User: What surface does this antibody Fv cover on its target, a bacterial glycosyl transferase family protein?

Target: MNIEKKDYLVSIIMPCFNSEKYISEAIESVLKQTYSNFELIIIDDNSTDSTLKIINSFRDNRITIISFDENQGAGVARNKGIEVANGRFIAFLDSDDLWSKNKLEAQIKFMLDNNYHLTYSYYQCFDKKWN

Starting design: VH: EVQLVESGGGLIQPGGSLRLSCAASGLEFSALVMSWVRQAPGKGLEWVSVIINNGNTYYADSVKGRFTISRDNSKNTLYLQMNSLRAEDTAVYYCARLYFFSASWGQGTLVTVSS VL: DIQMTQSPSSLSASVGDRVTITCQASQDISIFLNWYQQKPGKAPKLLIYDASTLQTGVPSRFSGSGSGTDFTFTISSLQPEDIATYYCQQDDDYPYTFGQGTRLEIK

Modelled complex:
Amino acid sequence: MNIEKKDYLVSIIMPCFNSEKYISEAIESVLKQTYSNFELIIIDDNSTDSTLKIINSFRDNRITIISFDENQGAGVARNKGIEVANGRFIAFLDSDDLWSKNKLEAQIKFMLDNNYHLTYSYYQCFDKKWN
Amino acid sequence: EVQLVESGGGLIQPGGSLRLSCAASGLEFSALVMSWVRQAPGKGLEWVSVIINNGNTYYADSVKGRFTISRDNSKNTLYLQMNSLRAEDTAVYYCARLYFFSASWGQGTLVTVSS
Amino acid sequence: DIQMTQSPSSLSASVGDRVTITCQASQDISIFLNWYQQKPGKAPKLLIYDASTLQTGVPSRFSGSGSGTDFTFTISSLQPEDIATYYCQQDDDYPYTFGQGTRLEIK
């Protein structure tokens, strides 16, 4: 699948809390996307396990890490991610979920072909697990 | 609430230099795309420069080689270094976060280039 | 650079009139066009993003449409407080360029 014309930035928001068992694979599924123009914004909701250590072991300049001083819940974490996003498109991926290799490429083509944009419609198209 | 406050404007002779500053509250600059936009008296808006999330910078042709955008994350401050100023650089300069659903603008700082 | 051609450059209308402003991009920018309102001495205020989506708190009399290269901004029933200069701006690609502006006055 080919994204014609423009290389739009995608902001991928990953809230996480005590996700040491899953976070590495979730991050890897993002880094392996065929659509490479993204920023991965990981919001650590004050994890007490090895989650933050695992996140910090990744050496990719597309990753931004924000860590809360206290647990505030997934909704607050998602809102923080939106607040600092720079992408034309915003996507959500839970720290215990995985994307197929071509997920972004396919979804971006779909959004552009249908003139969809960031708003609530975009959220619903990416992942029914968000919320 | 996001607040952007520009400073450093003033009167300067042609060929001079000024550095504009933009201080933010309620918004951390370090990962954000931030812009300078200017408006000459009685004229329209002109985009001047942007620094993007990876640190790359872009400039309008009218200012390339003379202006430099930068930021200091430890001070949460955006800068515009303006060298070799010309009369046509006279404008109100705005610091802006030009994110499509969430635009934020400062009040602007006036730069006047006159002999 | 993507050039934005806005028309008309100025417009005079009566309270209650329907007002239309157009903006043309020099290349396909999809829906990535914003509309700003600027009152004298003030910073610009975002009214519409992504061609047609109203910003929070913006009255429903404001609307936008278009995609590709041709875009339209409409005020369905002009109010006295709508006196301002209006700008289109593309954010499809850097540099983010503005139209020349449309000065709107009440007759």

Reply: It covers the end of a helix, the loop that follows, and neighbouring strands and loops, a mix of charged, polar and hydrophobic groups. All structures and binding outcomes here are computed, not measured. Numbering is sequential along each chain.

User: What does VL D92E do?

Reply: VL Asp92 forms a salt bridge with target Lys6 and a hydrogen bond with target Tyr8. With glutamate, predicted affinity is about level, so the starting design remains the running best. Both bonds survive, with added packing on Lys6, and VH Tyr99 reaches target Ile90. Either length of acid seems to serve.

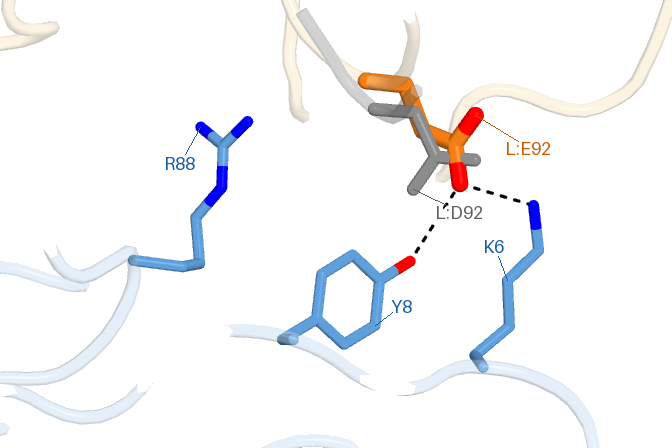
VL D92E near target Lys6, Tyr8 and Arg88, with the old side chain gray, the new one orange and target residues blue. In every panel, a dashed line is a polar contact in that particular model; only those that persist from model to model count as bonds in the text.

User: And VH Y99W?

Reply: VH Tyr99 lies along target Ala85, Asn86 and Gly87, hydrogen bonding to the Gly87 backbone. Computed binding hardly moves, and the change is dropped. Tryptophan reaches target Ile82 and Ile90 and also bonds to the Ala85 backbone, but VH Phe101 loses Ile82, so gains and losses may cancel.

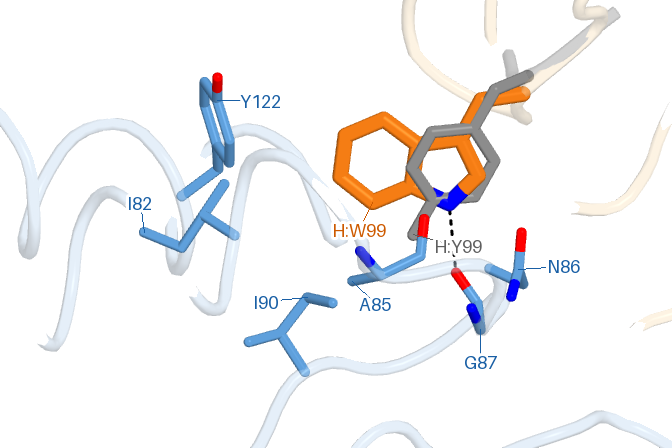
VH Y99W with target Ile82, Ala85, Asn86, Gly87 and Ile90.

User: What about VH N53I?

Reply: VH Asn53 hydrogen bonds to target Glu39. Predicted affinity falls sharply, and no reliable pose emerges. Isoleucine's side chain cannot donate that bond, and it probably leaves the acid facing hydrocarbon.

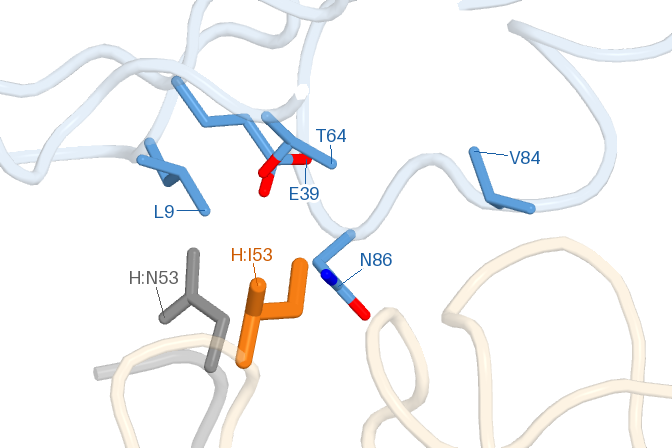
VH N53I laid onto the earlier pose, near target Glu39, Thr64 and Asn86.

User: How do VH V33T and VH R97K fare together?

Reply: VH Val33 rests against target Asn86 and makes a backbone hydrogen bond to it. VH Arg97 bonds to Asn86 and the backbone of target Ala85. The pair is predicted to bind far more weakly, with its placement uncertain. The hold on this loop may be disturbed, but this step cannot divide the blame.

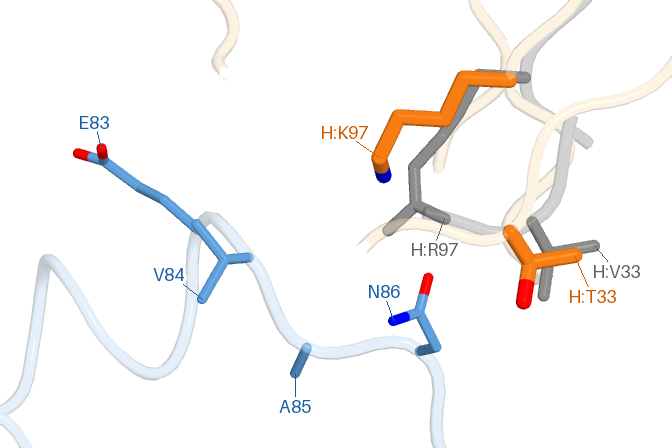
VH V33T and R97K beside target Glu83 through Asn86.

User: What happens with VL F32A?

Reply: VL Phe32 sits against target Tyr8, Arg88 and Leu112. The modelled interface deteriorates badly, leaving no trustworthy contacts to read. A methyl group presumably cannot fill the space the ring occupies among those side chains.

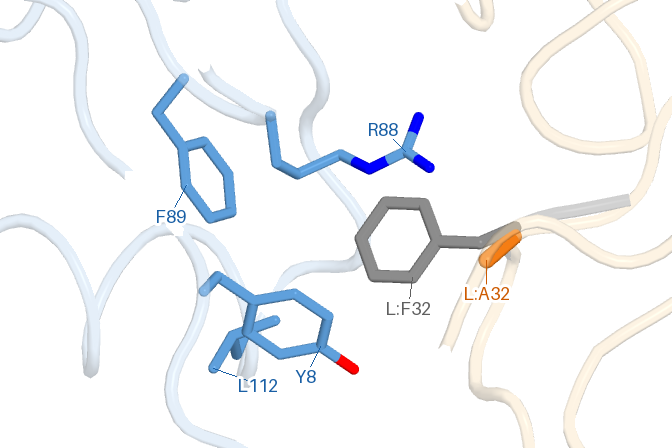
VL F32A laid onto the earlier pose, near target Tyr8, Arg88 and Leu112.

User: And VH L32K?

Reply: VH Leu32 makes a hydrophobic contact with target Val84. Computed binding goes down. Lysine only grazes target Glu83, Val84 and Asn86, while VH Tyr99 and Phe101 each lose some packing. A charged tip is likely a poor substitute for leucine's branched hydrocarbon here.

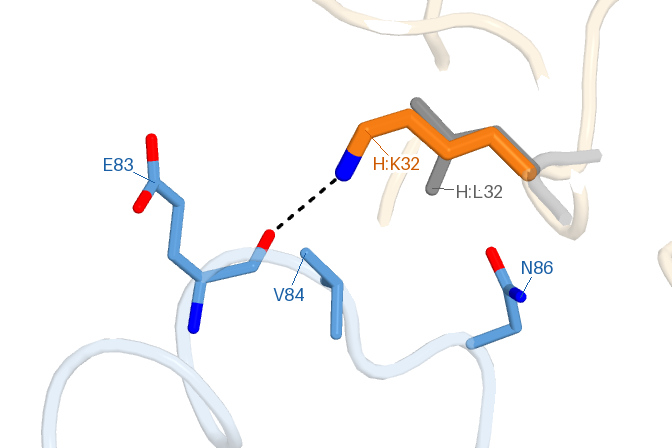
VH L32K with target Glu83, Val84 and Asn86.

User: What does VL D28S do?

Reply: VL Asp28 just brushes target Lys6. Predicted affinity stays much the same, and the running best stands. Serine's contact is equally faint, suggesting that this edge position contributes little.

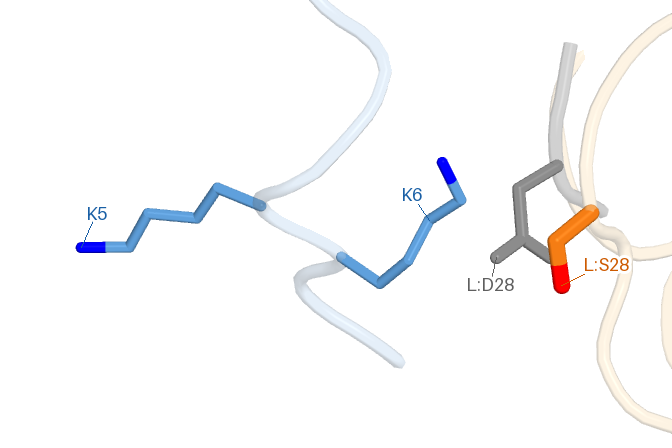
VL D28S near target Lys5 and Lys6.

User: How about VH L32N with VL T53K?

Reply: VH Leu32 leans on target Val84, while VL Thr53 scarcely reaches target His117. Computed binding goes down steeply, without a dependable pose. Lost hydrophobic packing at VH 32 would fit the L32K result, though the VL change could also contribute.

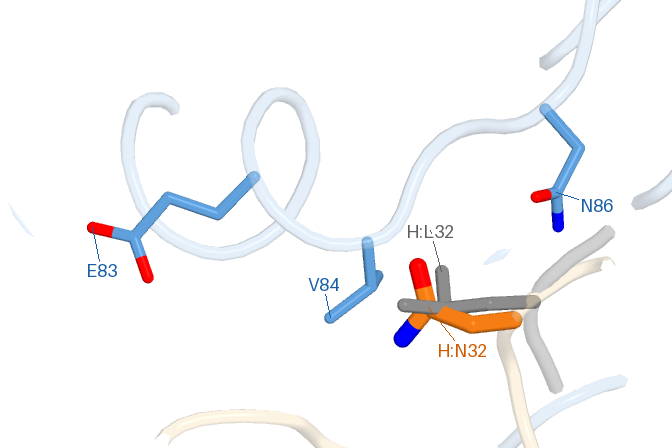
VH L32N with target Glu83, Val84 and Asn86.

User: And VH G26Q with VL D91R?

Reply: VH Gly26 lies at the fringe of target Glu83. VL Asp91 holds target Arg88 through a salt bridge and a backbone hydrogen bond. This variant is predicted to bind much more weakly, and its pose is unresolved. Repulsion between the arginines is plausible, but neither change is tested alone.

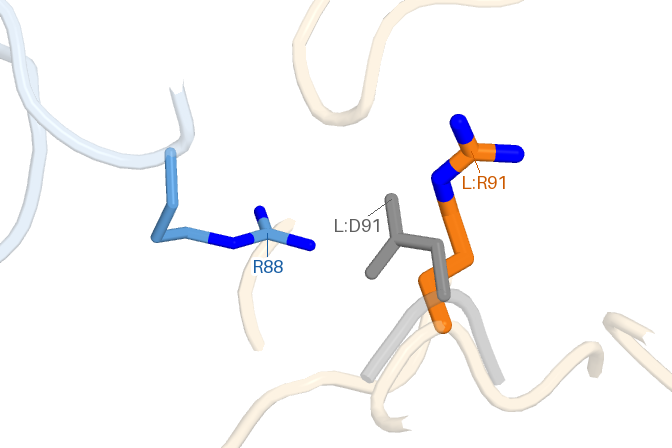
VL D91R laid onto the earlier pose, beside target Arg88.

User: What does VH R97K do by itself?

Reply: VH Arg97 bonds to target Ala85 and Asn86. Predicted affinity falls, though less than when V33T accompanies it, and the pose is again uncertain. Lysine keeps the charge, so arginine's reach and its fan of hydrogen bond donors probably matter.

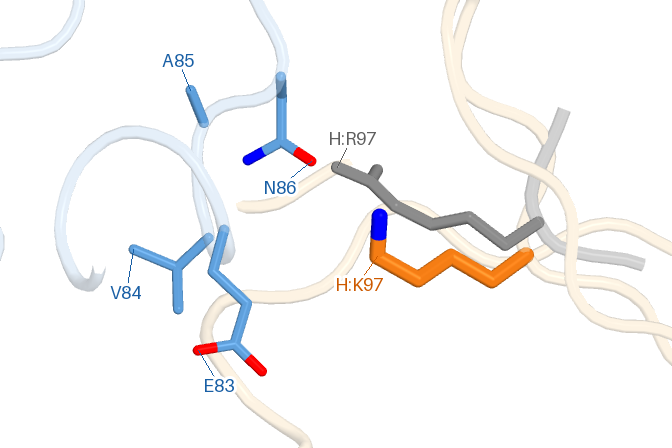
VH R97K beside target Glu83 through Asn86.

User: What about VL F32L?

Reply: The VL Phe32 ring contacts target Tyr8, Arg88 and Leu112. With leucine the modelled interface deteriorates, less severely than with alanine. There is no firm pose to inspect, but the ordering suggests that bulk helps and a flat ring fits best.

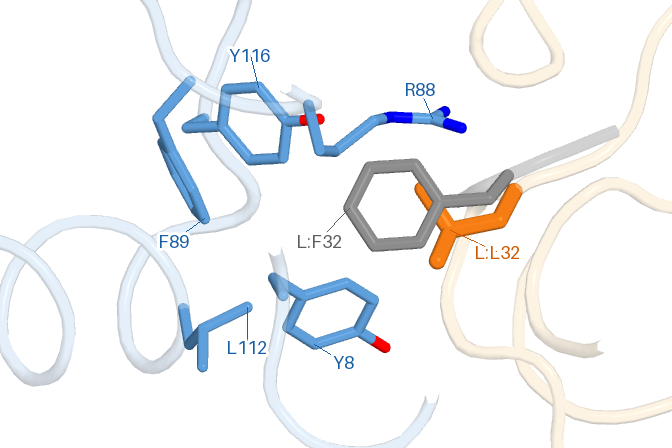
VL F32L among target Tyr8, Arg88, Phe89 and Leu112.

User: And VH V33N?

Reply: VH Val33 meets target Asn86 through packing and a backbone hydrogen bond. Predicted affinity rises, and this becomes the running best. Asparagine keeps both contacts, while VH Ala31 gains packing on target Val84 and VH Arg97 bonds to the backbone of target Glu83. The neighbouring loops may seat better, though the contacts at position 33 do not explain why.

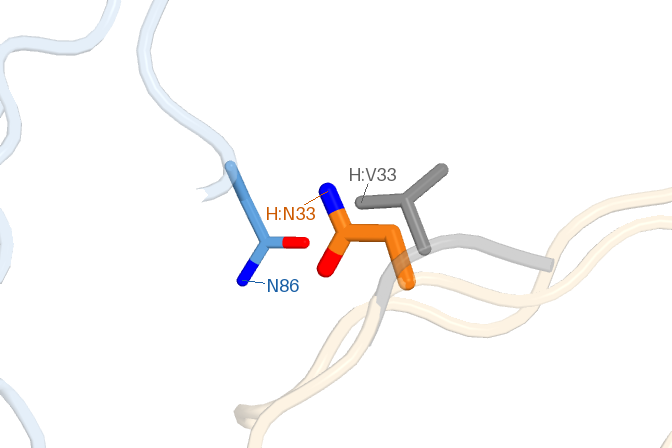
VH V33N beside target Asn86.

User: With VH Asn33 in place, what does VL F32A do?

Reply: VL Phe32 now rests on target Tyr8 and Arg88. Once more computed binding goes far down, with no credible pose. The ring appears just as necessary in this background.

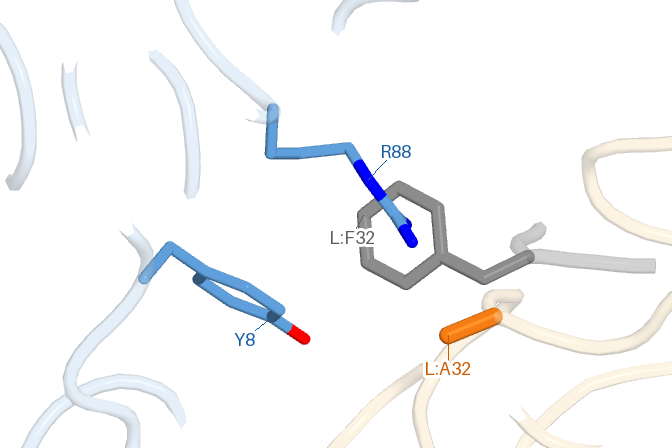
VL F32A with target Tyr8 and Arg88.

User: How does VH R97G fare?

Reply: In the running best, VH Arg97 bonds to the backbones of target Glu83 and Ala85. Predicted affinity falls a long way, and the binder cannot be placed with confidence. Glycine has no side chain to offer those carbonyls, which likely removes an anchor at the helix end.

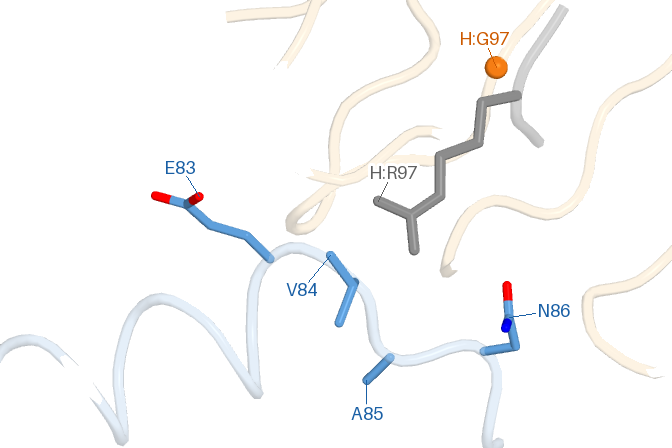
VH R97G laid onto the earlier pose, beside target Glu83 through Asn86.

User: What about VL D91P?

Reply: VL Asp91 has its salt bridge and backbone hydrogen bond to target Arg88. The proline variant is predicted to bind more tightly and becomes the running best. Proline hardly meets Arg88, but VL Asp92 takes over that salt bridge and packs against target Tyr8, while VL Asp93 pairs with target Lys6. Proline's restricted backbone may set the loop so that these acids face their partners.

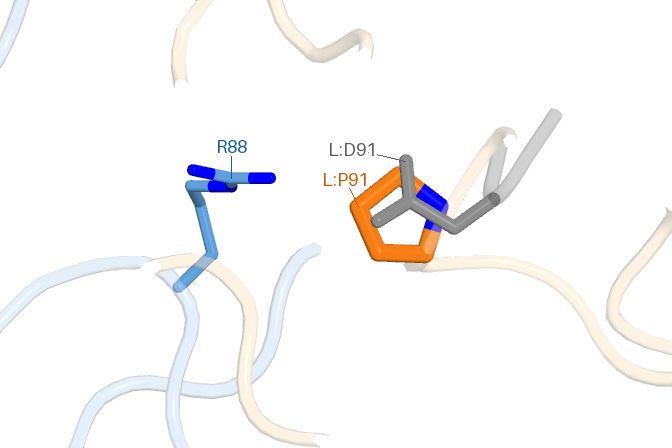
VL D91P beside target Arg88.

User: And VL S30Y with VL D92G?

Reply: VL Ser30 only skims target Tyr8, whereas VL Asp92 packs against it and pairs with target Arg88. The modelled interface improves, and both changes join the running best. VL Tyr30 covers target Tyr8 and Leu112, VL Gly92 makes little contact, and VH Phe100 and Phe101 gain packing on target Gly87 and Arg88 respectively. New aromatic packing may outweigh the lost salt bridge, but neither change can be credited alone.

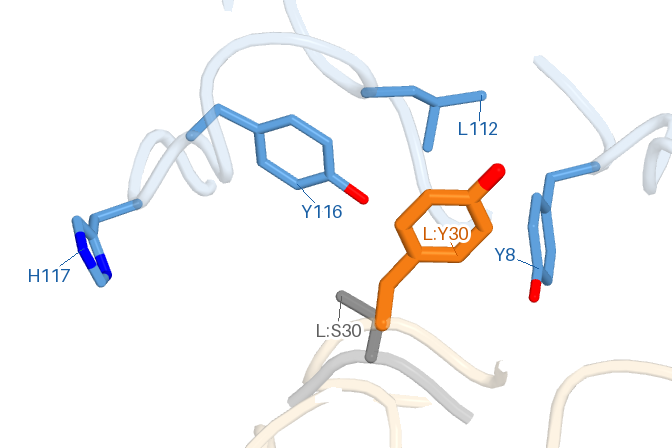
VL S30Y with target Tyr8, Leu112, Tyr116 and His117.

User: What does VH A31G do?

Reply: VH Ala31 touches target Val84 and makes a backbone hydrogen bond to target Asn86. Computed binding goes down sharply, so alanine stays. Glycine keeps the bond but loses Val84, and VH Glu28 comes off target Ile66. The missing methyl and a more flexible loop probably both contribute.

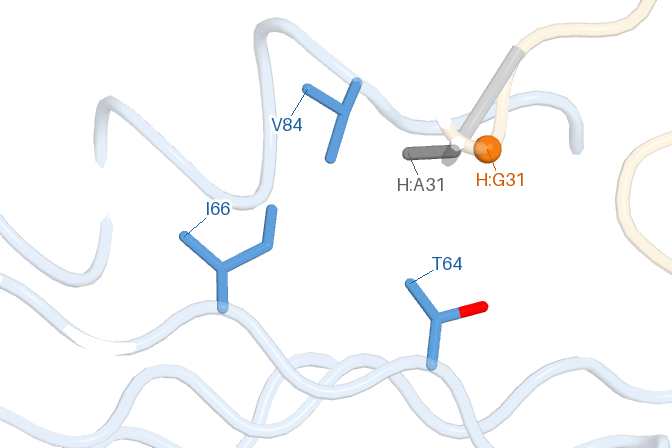
VH A31G near target Thor64, Ile66 and Val84.

User: Which design comes out best overall?

Reply: The one carrying VH V33N and VL S30Y, D91P and D92G. It is predicted to bind far more tightly than the start, with a confidently modelled interface.

Final design: VH: EVQLVESGGGLIQPGGSLRLSCAASGLEFSALNMSWVRQAPGKGLEWVSVIINNGNTYYADSVKGRFTISRDNSKNTLYLQMNSLRAEDTAVYYCARLYFFSASWGQGTLVTVSS VL: DIQMTQSPSSLSASVGDRVTITCQASQDIYIFLNWYQQKPGKAPKLLIYDASTLQTGVPSRFSGSGSGTDFTFTISSLQPEDIATYYCQQPGDYPYTFGQGTRLEIK

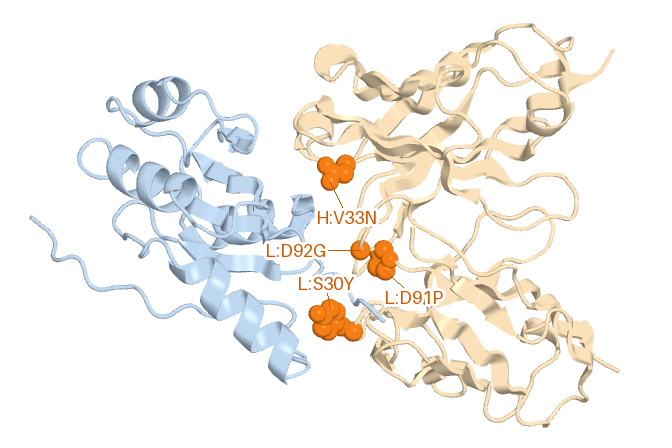
The whole final complex, with the target pale blue, the binder pale orange and side chains that differ from the start as orange spheres.

User: So what does this target want from a binder?

Reply: The predictions favor hydrogen bonds along target Glu83 to Gly87, supplied by arginine at VH 97, asparagine at VH 33 and tyrosine or tryptophan at VH 99. Target Val84 suits nonpolar partners, alanine at VH 31 and leucine at VH 32, and target Glu39 suits a donor such as VH Asn53.

Around target Tyr8, Arg88 and Leu112, they favor aromatic rings: VL Phe32, VH Phe100 and Phe101, and VL Tyr30 as tested with Gly92. Acids at VL 50 and 93 meet target Arg88 and Lys6, with proline at VL 91 apparently shaping its loop.

They argue against shortening VH Arg97, removing the VL Phe32 ring, or placing glycine at VH 31, lysine at VH 32 or isoleucine at VH 53. Asparagine at VH 32, threonine at VH 33 and arginine at VL 91 also look risky, though that evidence comes only from paired changes.